Fitting an antibody to the B5 domain of a tRNA ligase

The target, the B5 domain of the phenylalanine--tRNA ligase beta subunit from Neisseria meningitidis, posed a problem of mixed chemistry. Its largely helical site placed a cluster of acidic side chains beside hydrophobic ones, with arginines close to both. Covering such a surface means displacing water, which is favorable for oily groups but costly for charges left without a partner.

Target sequence: PEVKQVGLRLGRLKTVLGVDIPSEQVETILQHLGLQPEKTAEGFRVTAPSFRFDIEIEADLIEEIGRVYGYENIPD

Starting antibody Fv: VH: QVQLVQSGAEVKKPGASVKVSCKAFGYTFTNYVIHWVRQAPGQGLEWVGWINPNSGNTNYAQKFQGRVTMTRDTSISTAYMELSRLRSDDTAVYYCARDARRGSTFGRFAYWGQGTMVTVSS VL: DIQMTQSPSSVSASVGDRVTIACRASQSEINLVNWYQQRPGKAPQLLIYANDFLQSGVPSRFSGSGSGTDFTLTINSLQPEDFATYYCQQRSREPFTFGGGTKLEIK

Predicted complex (target, then binder):
């Protein structure tokens, strides 16, 4: 398929990263990464364009969110 | 199968340079970043830096800035690390490792070369 | 730089035991940690990535847990092949740093 969909569970995100990132902020981060999140009962169904070969599984999304969130919260 | 094959052991004198090669097999070389990690005898692991084989861009740990140069030759799918002005505490096994995610420098080292022992002695 | 303090430095255990290895980051905020196994004379092998994700091909007796500053690798029901040195690695920001290692020895 040309387009990949990957599920993201907010509960797993919280468990892995150890922070409770508001769903609106998660959505914003995903959009800034060029991804297309759709809300689900458990979090998001995320569509990645075909050129994002690096996004294949939920762990990939969690790593990207953690990277972006961490940069936004690094003290100067 | 993904495989990284490194050049053989080197013995060098202090002040010399060494260039270690890492030839990639079983995947598209330019799609994945190559990291270099070293391990002094009986010691732990130390990250040296990375090279993006597609662009040639590099990033080095501050400790090695000015002494390390990472290059690649895409025609033979080979990455190189050159360390100059060697001193005895540079004695280590040097590993290349491929990042597990395409285009990522985020440090998930799923695939490692066999290591290259570099001994620096007077 | 984020420093990773790993404990214990060595542990003696028997086949079938449960072993827990700890790793502490010097700074909090979104620490993503990998765990590696290294047998003598061999390159490290990835076991766990992003705190608790099991690498493909790694037996389920290995598990990771933790977040923030405190991270744990657990090996349930040790096997003879598990006697090796284990390293944690933070990958939240460069330079990527490793713990000092934990040598797991047969009792």
């Amino acid at each position: 398929p040309e387009v990949k969909q990957v599920g993201l569970r907010l509960g797993r995100l919280k468990t892995v990263l150890g922070v409770d990132i508001p769903s609106e902020q998660v959505e914003t981060i995903l959009q800034h990464l060029g991804l297309q999140p759709e809300k689900t009962a458990e979090g998001f169904r995320v569509t990645a364009p075909s050129f994002r070969f690096d996004i294949e599984i939920e762990a990939d999304l969690i790593e990207e969110i953690g990277r972006v969130y961490g940069y936004e919260n690094i003290p100067d | 199968q993904v495989q990284l094959v490194q050049s053989g052991a080197e013995v060098k004198k202090p002040g010399a340079s060494v260039k270690v090669s890492c030839k990639a097999f079983g995947y598209t070389f330019t799609n994945y970043v190559i990291h270099w990690v070293r391990q002094a005898p009986g010691q732990g692991l130390e990250w040296v830096g990375w090279i993006n084989p597609n662009s040639g861009n590099t990033n080095y740990a501050q400790k090695f800035q000015g002494r390390v140069t990472m290059t690649r030759d895409t025609s033979i799918s080979t990455a190189y690390m050159e360390l100059s002005r060697l001193r005895s505490d540079d004695t280590a096994v040097y590993y290349c490792a491929r990042d597990a995610r395409r285009g990522s420098t985020f440090g998930r080292f799923a695939y490692w070369g066999q290591g290259t022992m570099v001994t620096v002695s007077s | 730089d984020i420093q990773m303090t790993q404990s214990p430095s060595s542990v003696s255990a028997s086949v079938g035991d449960r072993v827990t290895i700890a790793c502490r980051a010097s700074q909090s905020e979104i620490n993503l940690v990998n765990w590696y196994q290294q047998r003598p004379g061999k390159a490290p092998q990835l076991l766990i990535y992003a705190n608790d994700f099991l690498q493909s091909g790694v037996p389920s007796r290995f598990s990771g847990s933790g977040s923030g500053t405190d991270f744990t690798l657990t090996i349930n029901s040790l096997q003879p092949e598990d006697f090796a040195t284990y390293y944690c690695q933070q990958r939240s920001r460069e330079p990527f740093t490793f713990g000092g290692g934990t040598k797991l020895e047969i009792k």

Antibody residues are marked HC (heavy chain) or LC (light chain) and numbered sequentially along each chain, with no antibody numbering scheme. Residues without a chain label belong to the target. Each trial was compared with the current lead, initially the starting design. All structures and outcomes came from computer predictions, and none from a laboratory measurement.

1. The first trial combined HC R102M with LC L32H. HC R102, in CDR-H3, had rested against target F53, and LC L32, in CDR-L1, against E63. The pair was predicted to destabilize the complex severely and was dropped. No reliable binding arrangement emerged, and the effects of the two swaps could not be separated.

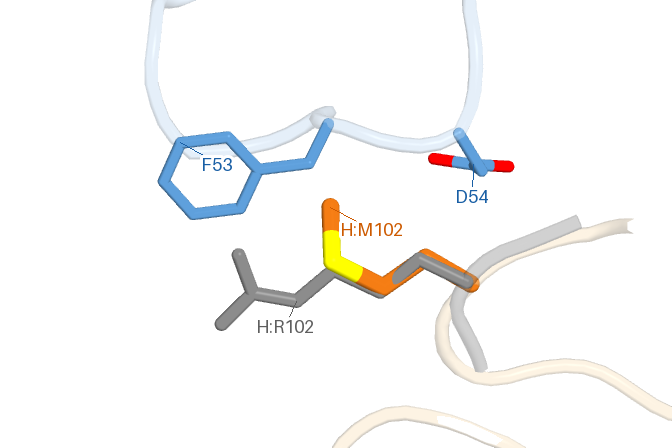
HC R102M overlaid on the earlier pose near target F53 and D54, with the old side chain gray, the new one orange and target residues blue. These views use one predicted model apiece and draw its polar contacts as dashes; only those that persist from model to model count as bonds in the text.

2. LC F53Y added a hydroxyl to a CDR-L2 ring that lay against R12, V16, A59 and I62. Predicted stability was essentially unchanged, so the current lead stayed. Tyrosine kept those contacts and hydrogen-bonded to E58, while LC Y49 reached I57. The new bond may only have repaid the cost of taking polar groups out of water.

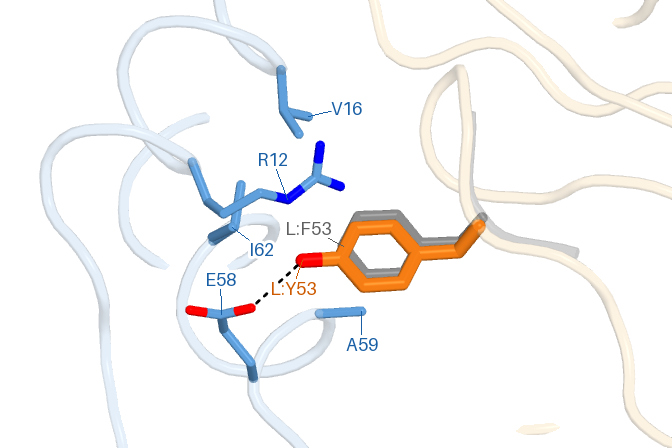
LC F53Y with target R12, V16, E58, A59 and I62.

3. LC N51I replaced a CDR-L2 asparagine that hydrogen-bonded to the backbone of V16. A large destabilization was predicted, and asparagine was retained. The variant could not be placed with confidence, plausibly because isoleucine's side chain had no way to supply that bond.

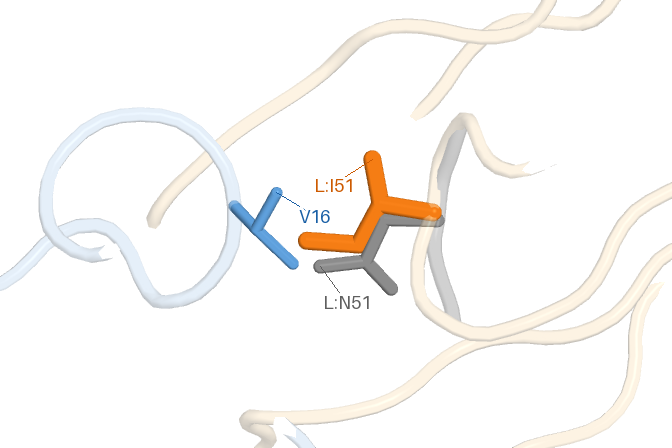
LC N51I beside target V16.

4. LC I30Q put a polar amide in CDR-L1, where isoleucine had nestled among L17, V19, G66, Y69 and G70. This swap was predicted to destabilize the complex strongly and was discarded. Its geometry was uncertain, but glutamine was probably too polar for this hydrophobic patch.

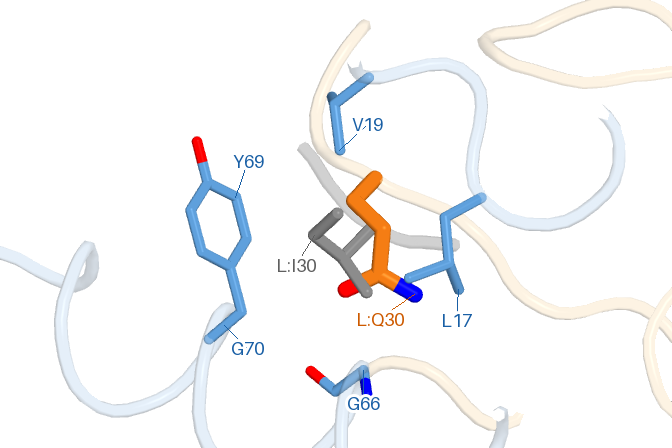
LC I30Q among target L17, V19, G66, Y69 and G70.

5. LC F53D exchanged the ring covering R12, V16, A59 and I62 for a short acid. In the prediction, the complex was greatly destabilized, and the current lead stood. No dependable structure resulted. Any attraction to R12 was probably outweighed by losing the ring and bringing a charge near nonpolar side chains.

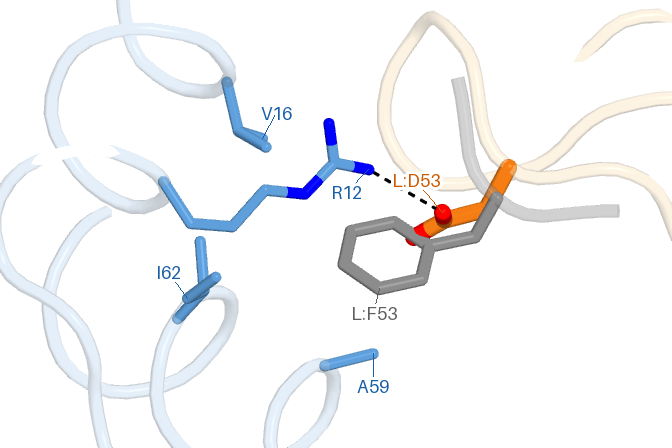
LC F53D with target R12, V16, A59 and I62.

6. LC Y49N changed a framework tyrosine that leaned on A59. The swap was predicted to be heavily destabilizing and was not kept. With no trustworthy pose to inspect, that modest contact hardly explained so large an effect. The ring may also have supported the neighboring binding loops.

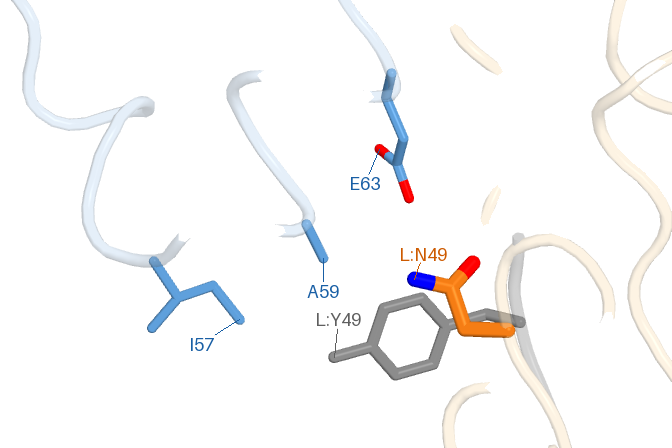
LC Y49N overlaid on the earlier pose near target I57, A59 and E63.

7. HC R101I and HC F106I altered CDR-H3 together. HC R101 had formed salt bridges with D54, E63 and E64, touched D60 and hydrogen-bonded to the D54 backbone; HC F106 had lain against R67. The swaps were predicted to destabilize the complex sharply, and neither was carried forward. The binding mode was unresolved. Removing a positive charge from the acidic cluster was a likely cause, though this trial isolated neither swap.

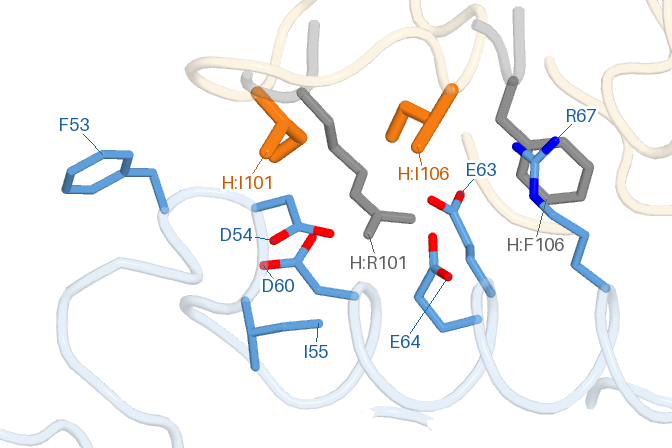
HC R101I and HC F106I with target residues including D54, D60, E63, E64 and R67.

8. LC R91Y replaced a CDR-L3 arginine that pressed against E63 and formed a salt bridge with it. The swap was predicted to stabilize the complex greatly, and the variant became the current lead. Tyrosine stayed against E63 and hydrogen-bonded to it, while its backbone bonded to R67. Elsewhere, HC F106 gained a backbone hydrogen bond to R67, LC Y49 met I57 and LC N51 settled against V16; HC R101 lost its bond to the D54 backbone, and LC F53 left V16. Because HC R101 and HC R108 already paired with E63, a neutral hydrogen-bonding ring may have suited this spot better than another positive charge.

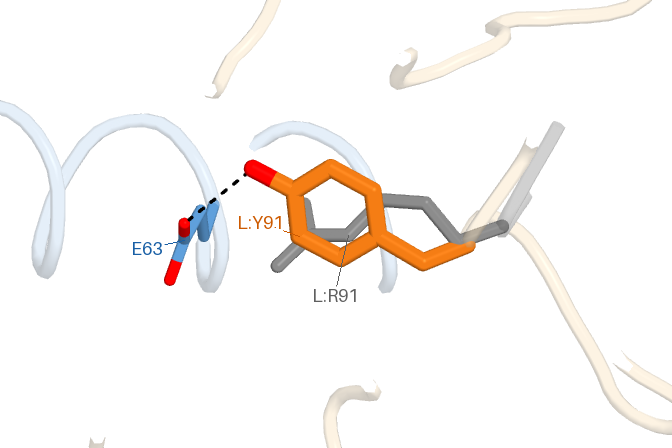
LC R91Y beside target E63.

9. HC R101Y made the same substitution in CDR-H3, where arginine now formed salt bridges with D54, D60, E63 and E64, close to the like-charged R52. Here the prediction was a severe destabilization, so arginine stayed. The variant had no well-defined position on the target. Any relief from repulsion by R52 was probably small beside the loss of a charge serving the whole acidic cluster.

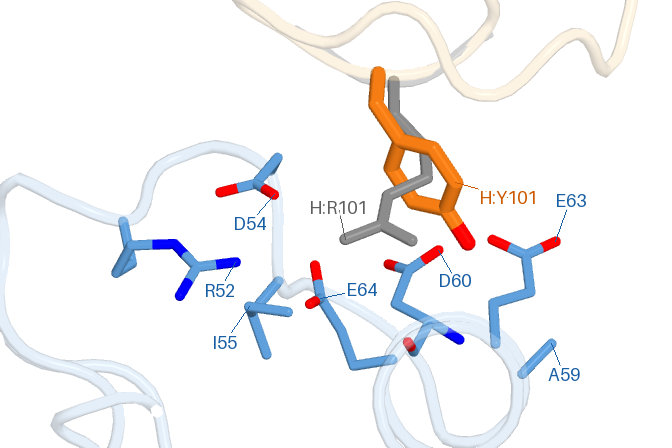
HC R101Y overlaid on the earlier pose near target R52, D54, D60, E63 and E64.

10. LC I30L moved a branch in the side chain touching L17, V19, G66 and Y69. It was predicted to destabilize the complex and was set aside. Leucine kept V19 and Y69 but lost L17 and G66. Together with the larger penalty for glutamine, this suggested that both hydrophobicity and shape mattered here.

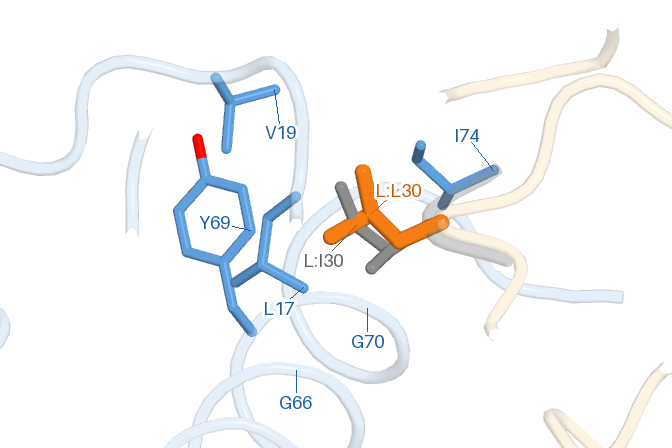
LC I30L among target L17, V19, G66, Y69, G70 and I74.

11. LC L32F enlarged a residue that had contacted only E63. The complex was predicted to be stabilized, making this variant the current lead. Phenylalanine spanned L17, I62, E63 and G66, and HC R101 regained its bond to the D54 backbone. Meanwhile, HC F106 lost contact with E64, and LC S92 lost a backbone hydrogen bond to R67. The ring probably filled space against the helices that leucine had left open.

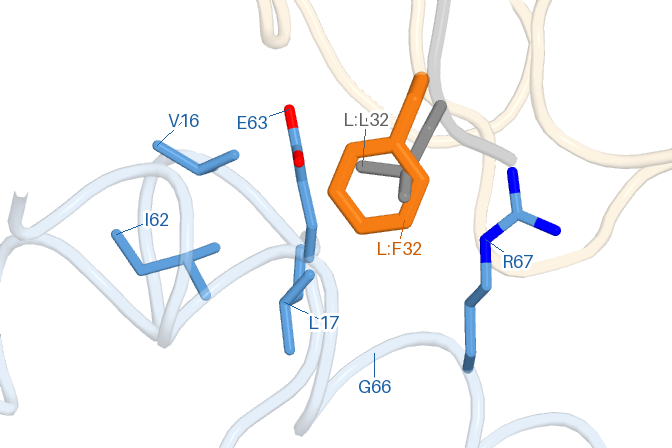
LC L32F with target V16, L17, I62, E63, G66 and R67.

12. HC S104V came together with HC F106S. HC S104 had made no lasting target contact, whereas HC F106 had rested on E63 and R67, with a backbone hydrogen bond to R67. The pair was predicted to stabilize the complex, and both swaps joined the current lead. HC V104 now sat against D54, HC S106 merely grazed E63 and R67, and LC F32 lost G66. The added contact or a less crowded loop may have helped, but neither swap could be credited alone.

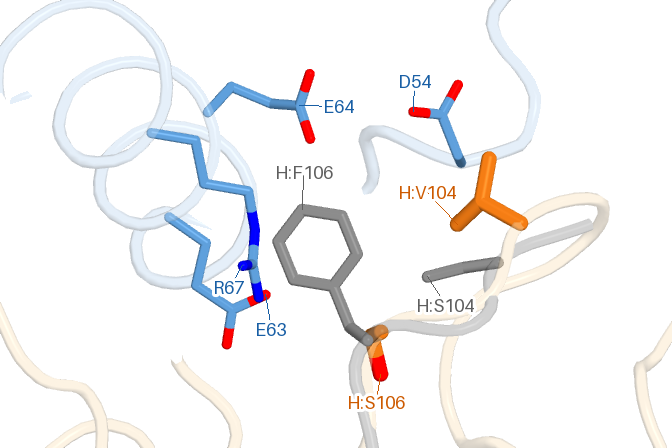
HC S104V and HC F106S near target D54, E63, E64 and R67.

13. LC F32L restored leucine where the ring now touched L17, I62, E63 and R67. The reversal was predicted to destabilize the complex, and phenylalanine remained. Leucine again reached only E63, supporting the idea that broader coverage still mattered after the changes to CDR-H3.

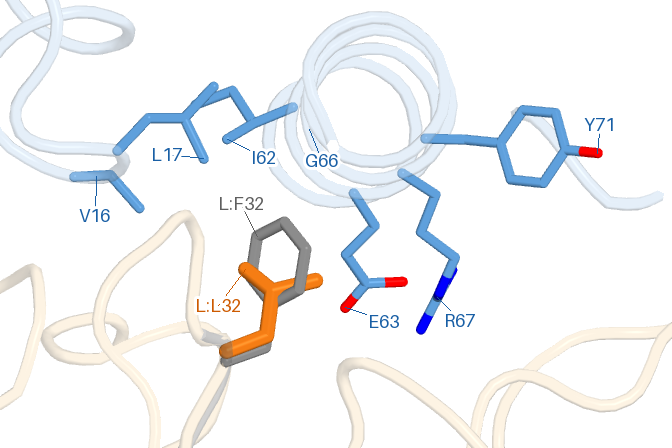
LC F32L with target residues including L17, I62, E63 and R67.

14. LC A50W was paired with LC Y91E. The CDR-L2 alanine had only brushed V16, A59 and E63, while the tyrosine had hydrogen-bonded to E63 and, through its backbone, to R67. A major destabilization was predicted, leaving the current lead in place. No convincing arrangement was found. Tryptophan may have been too bulky, glutamate may have repelled E63, or both.

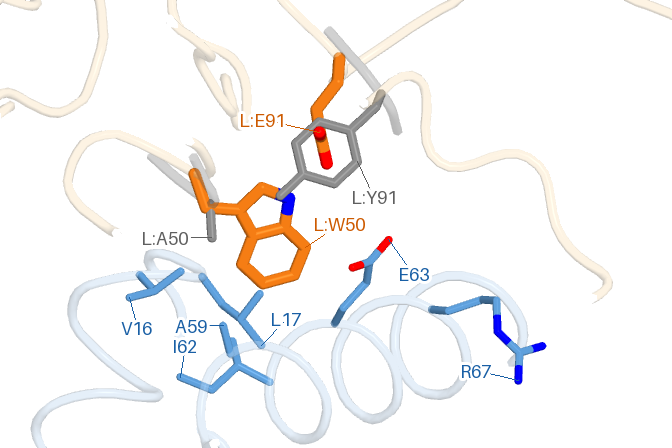
LC A50W and LC Y91E near target V16, L17, A59, I62, E63 and R67.

15. HC R102F put an aromatic ring where arginine had lain against target F53. This swap was predicted to destabilize the complex and was not adopted. Phenylalanine still touched target F53, while LC N51 no longer packed against V16. These contacts offered little explanation, though arginine's charge may have been useful near an acidic surface.

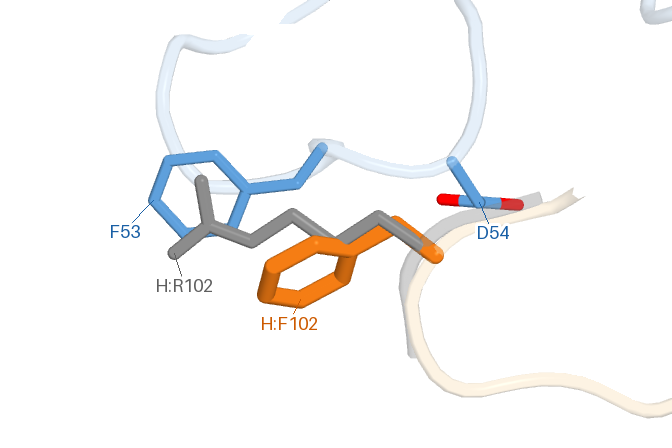
HC R102F beside target F53 and D54.

The best design overall came from trial 12 and carried LC L32F, LC R91Y, HC S104V and HC F106S. Its complex was predicted to be far more stable than that of the starting design, with a confidently modelled interface.

Final sequence: VH: QVQLVQSGAEVKKPGASVKVSCKAFGYTFTNYVIHWVRQAPGQGLEWVGWINPNSGNTNYAQKFQGRVTMTRDTSISTAYMELSRLRSDDTAVYYCARDARRGVTSGRFAYWGQGTMVTVSS VL: DIQMTQSPSSVSASVGDRVTIACRASQSEINFVNWYQQRPGKAPQLLIYANDFLQSGVPSRFSGSGSGTDFTLTINSLQPEDFATYYCQQYSREPFTFGGGTKLEIK

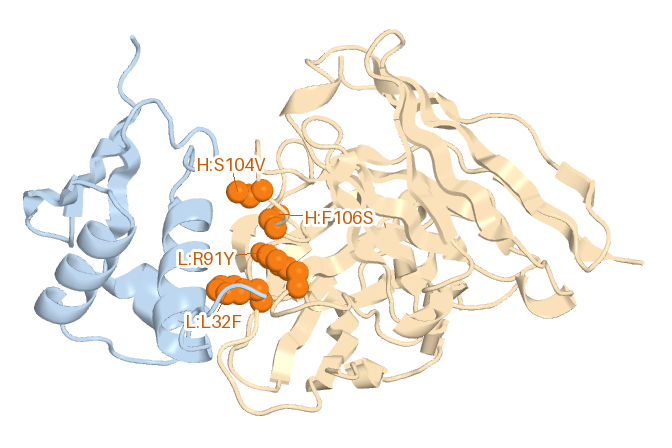
The whole final complex, with the target pale blue, the antibody pale orange and side chains that differ from the start as orange spheres.

At this target's acidic cluster, the predictions favored positive charge in specific places. HC R101 paired with D54, D60, E63 and E64, joined at D60 and E63 by HC R108. At nearby LC 91, a neutral, hydrogen-bonding tyrosine did much better than arginine. Within CDR-H3, arginine was preferred to phenylalanine at HC 102, and HC V104 and HC S106 were favored as a pair. HC R108 was never varied, nor was LC D52, which formed a salt bridge with R12.

Along the helices, the predictions favored closely fitted, mostly nonpolar side chains: isoleucine at LC 30, phenylalanine at LC 32, tyrosine at LC 49, and phenylalanine or tyrosine at LC 53, with LC N51 bonding to the target backbone. They argued against removing the charge at HC 101, replacing those packing residues with amides or acids, putting isoleucine at LC 51, or combining bulk at LC 50 with an acid at LC 91.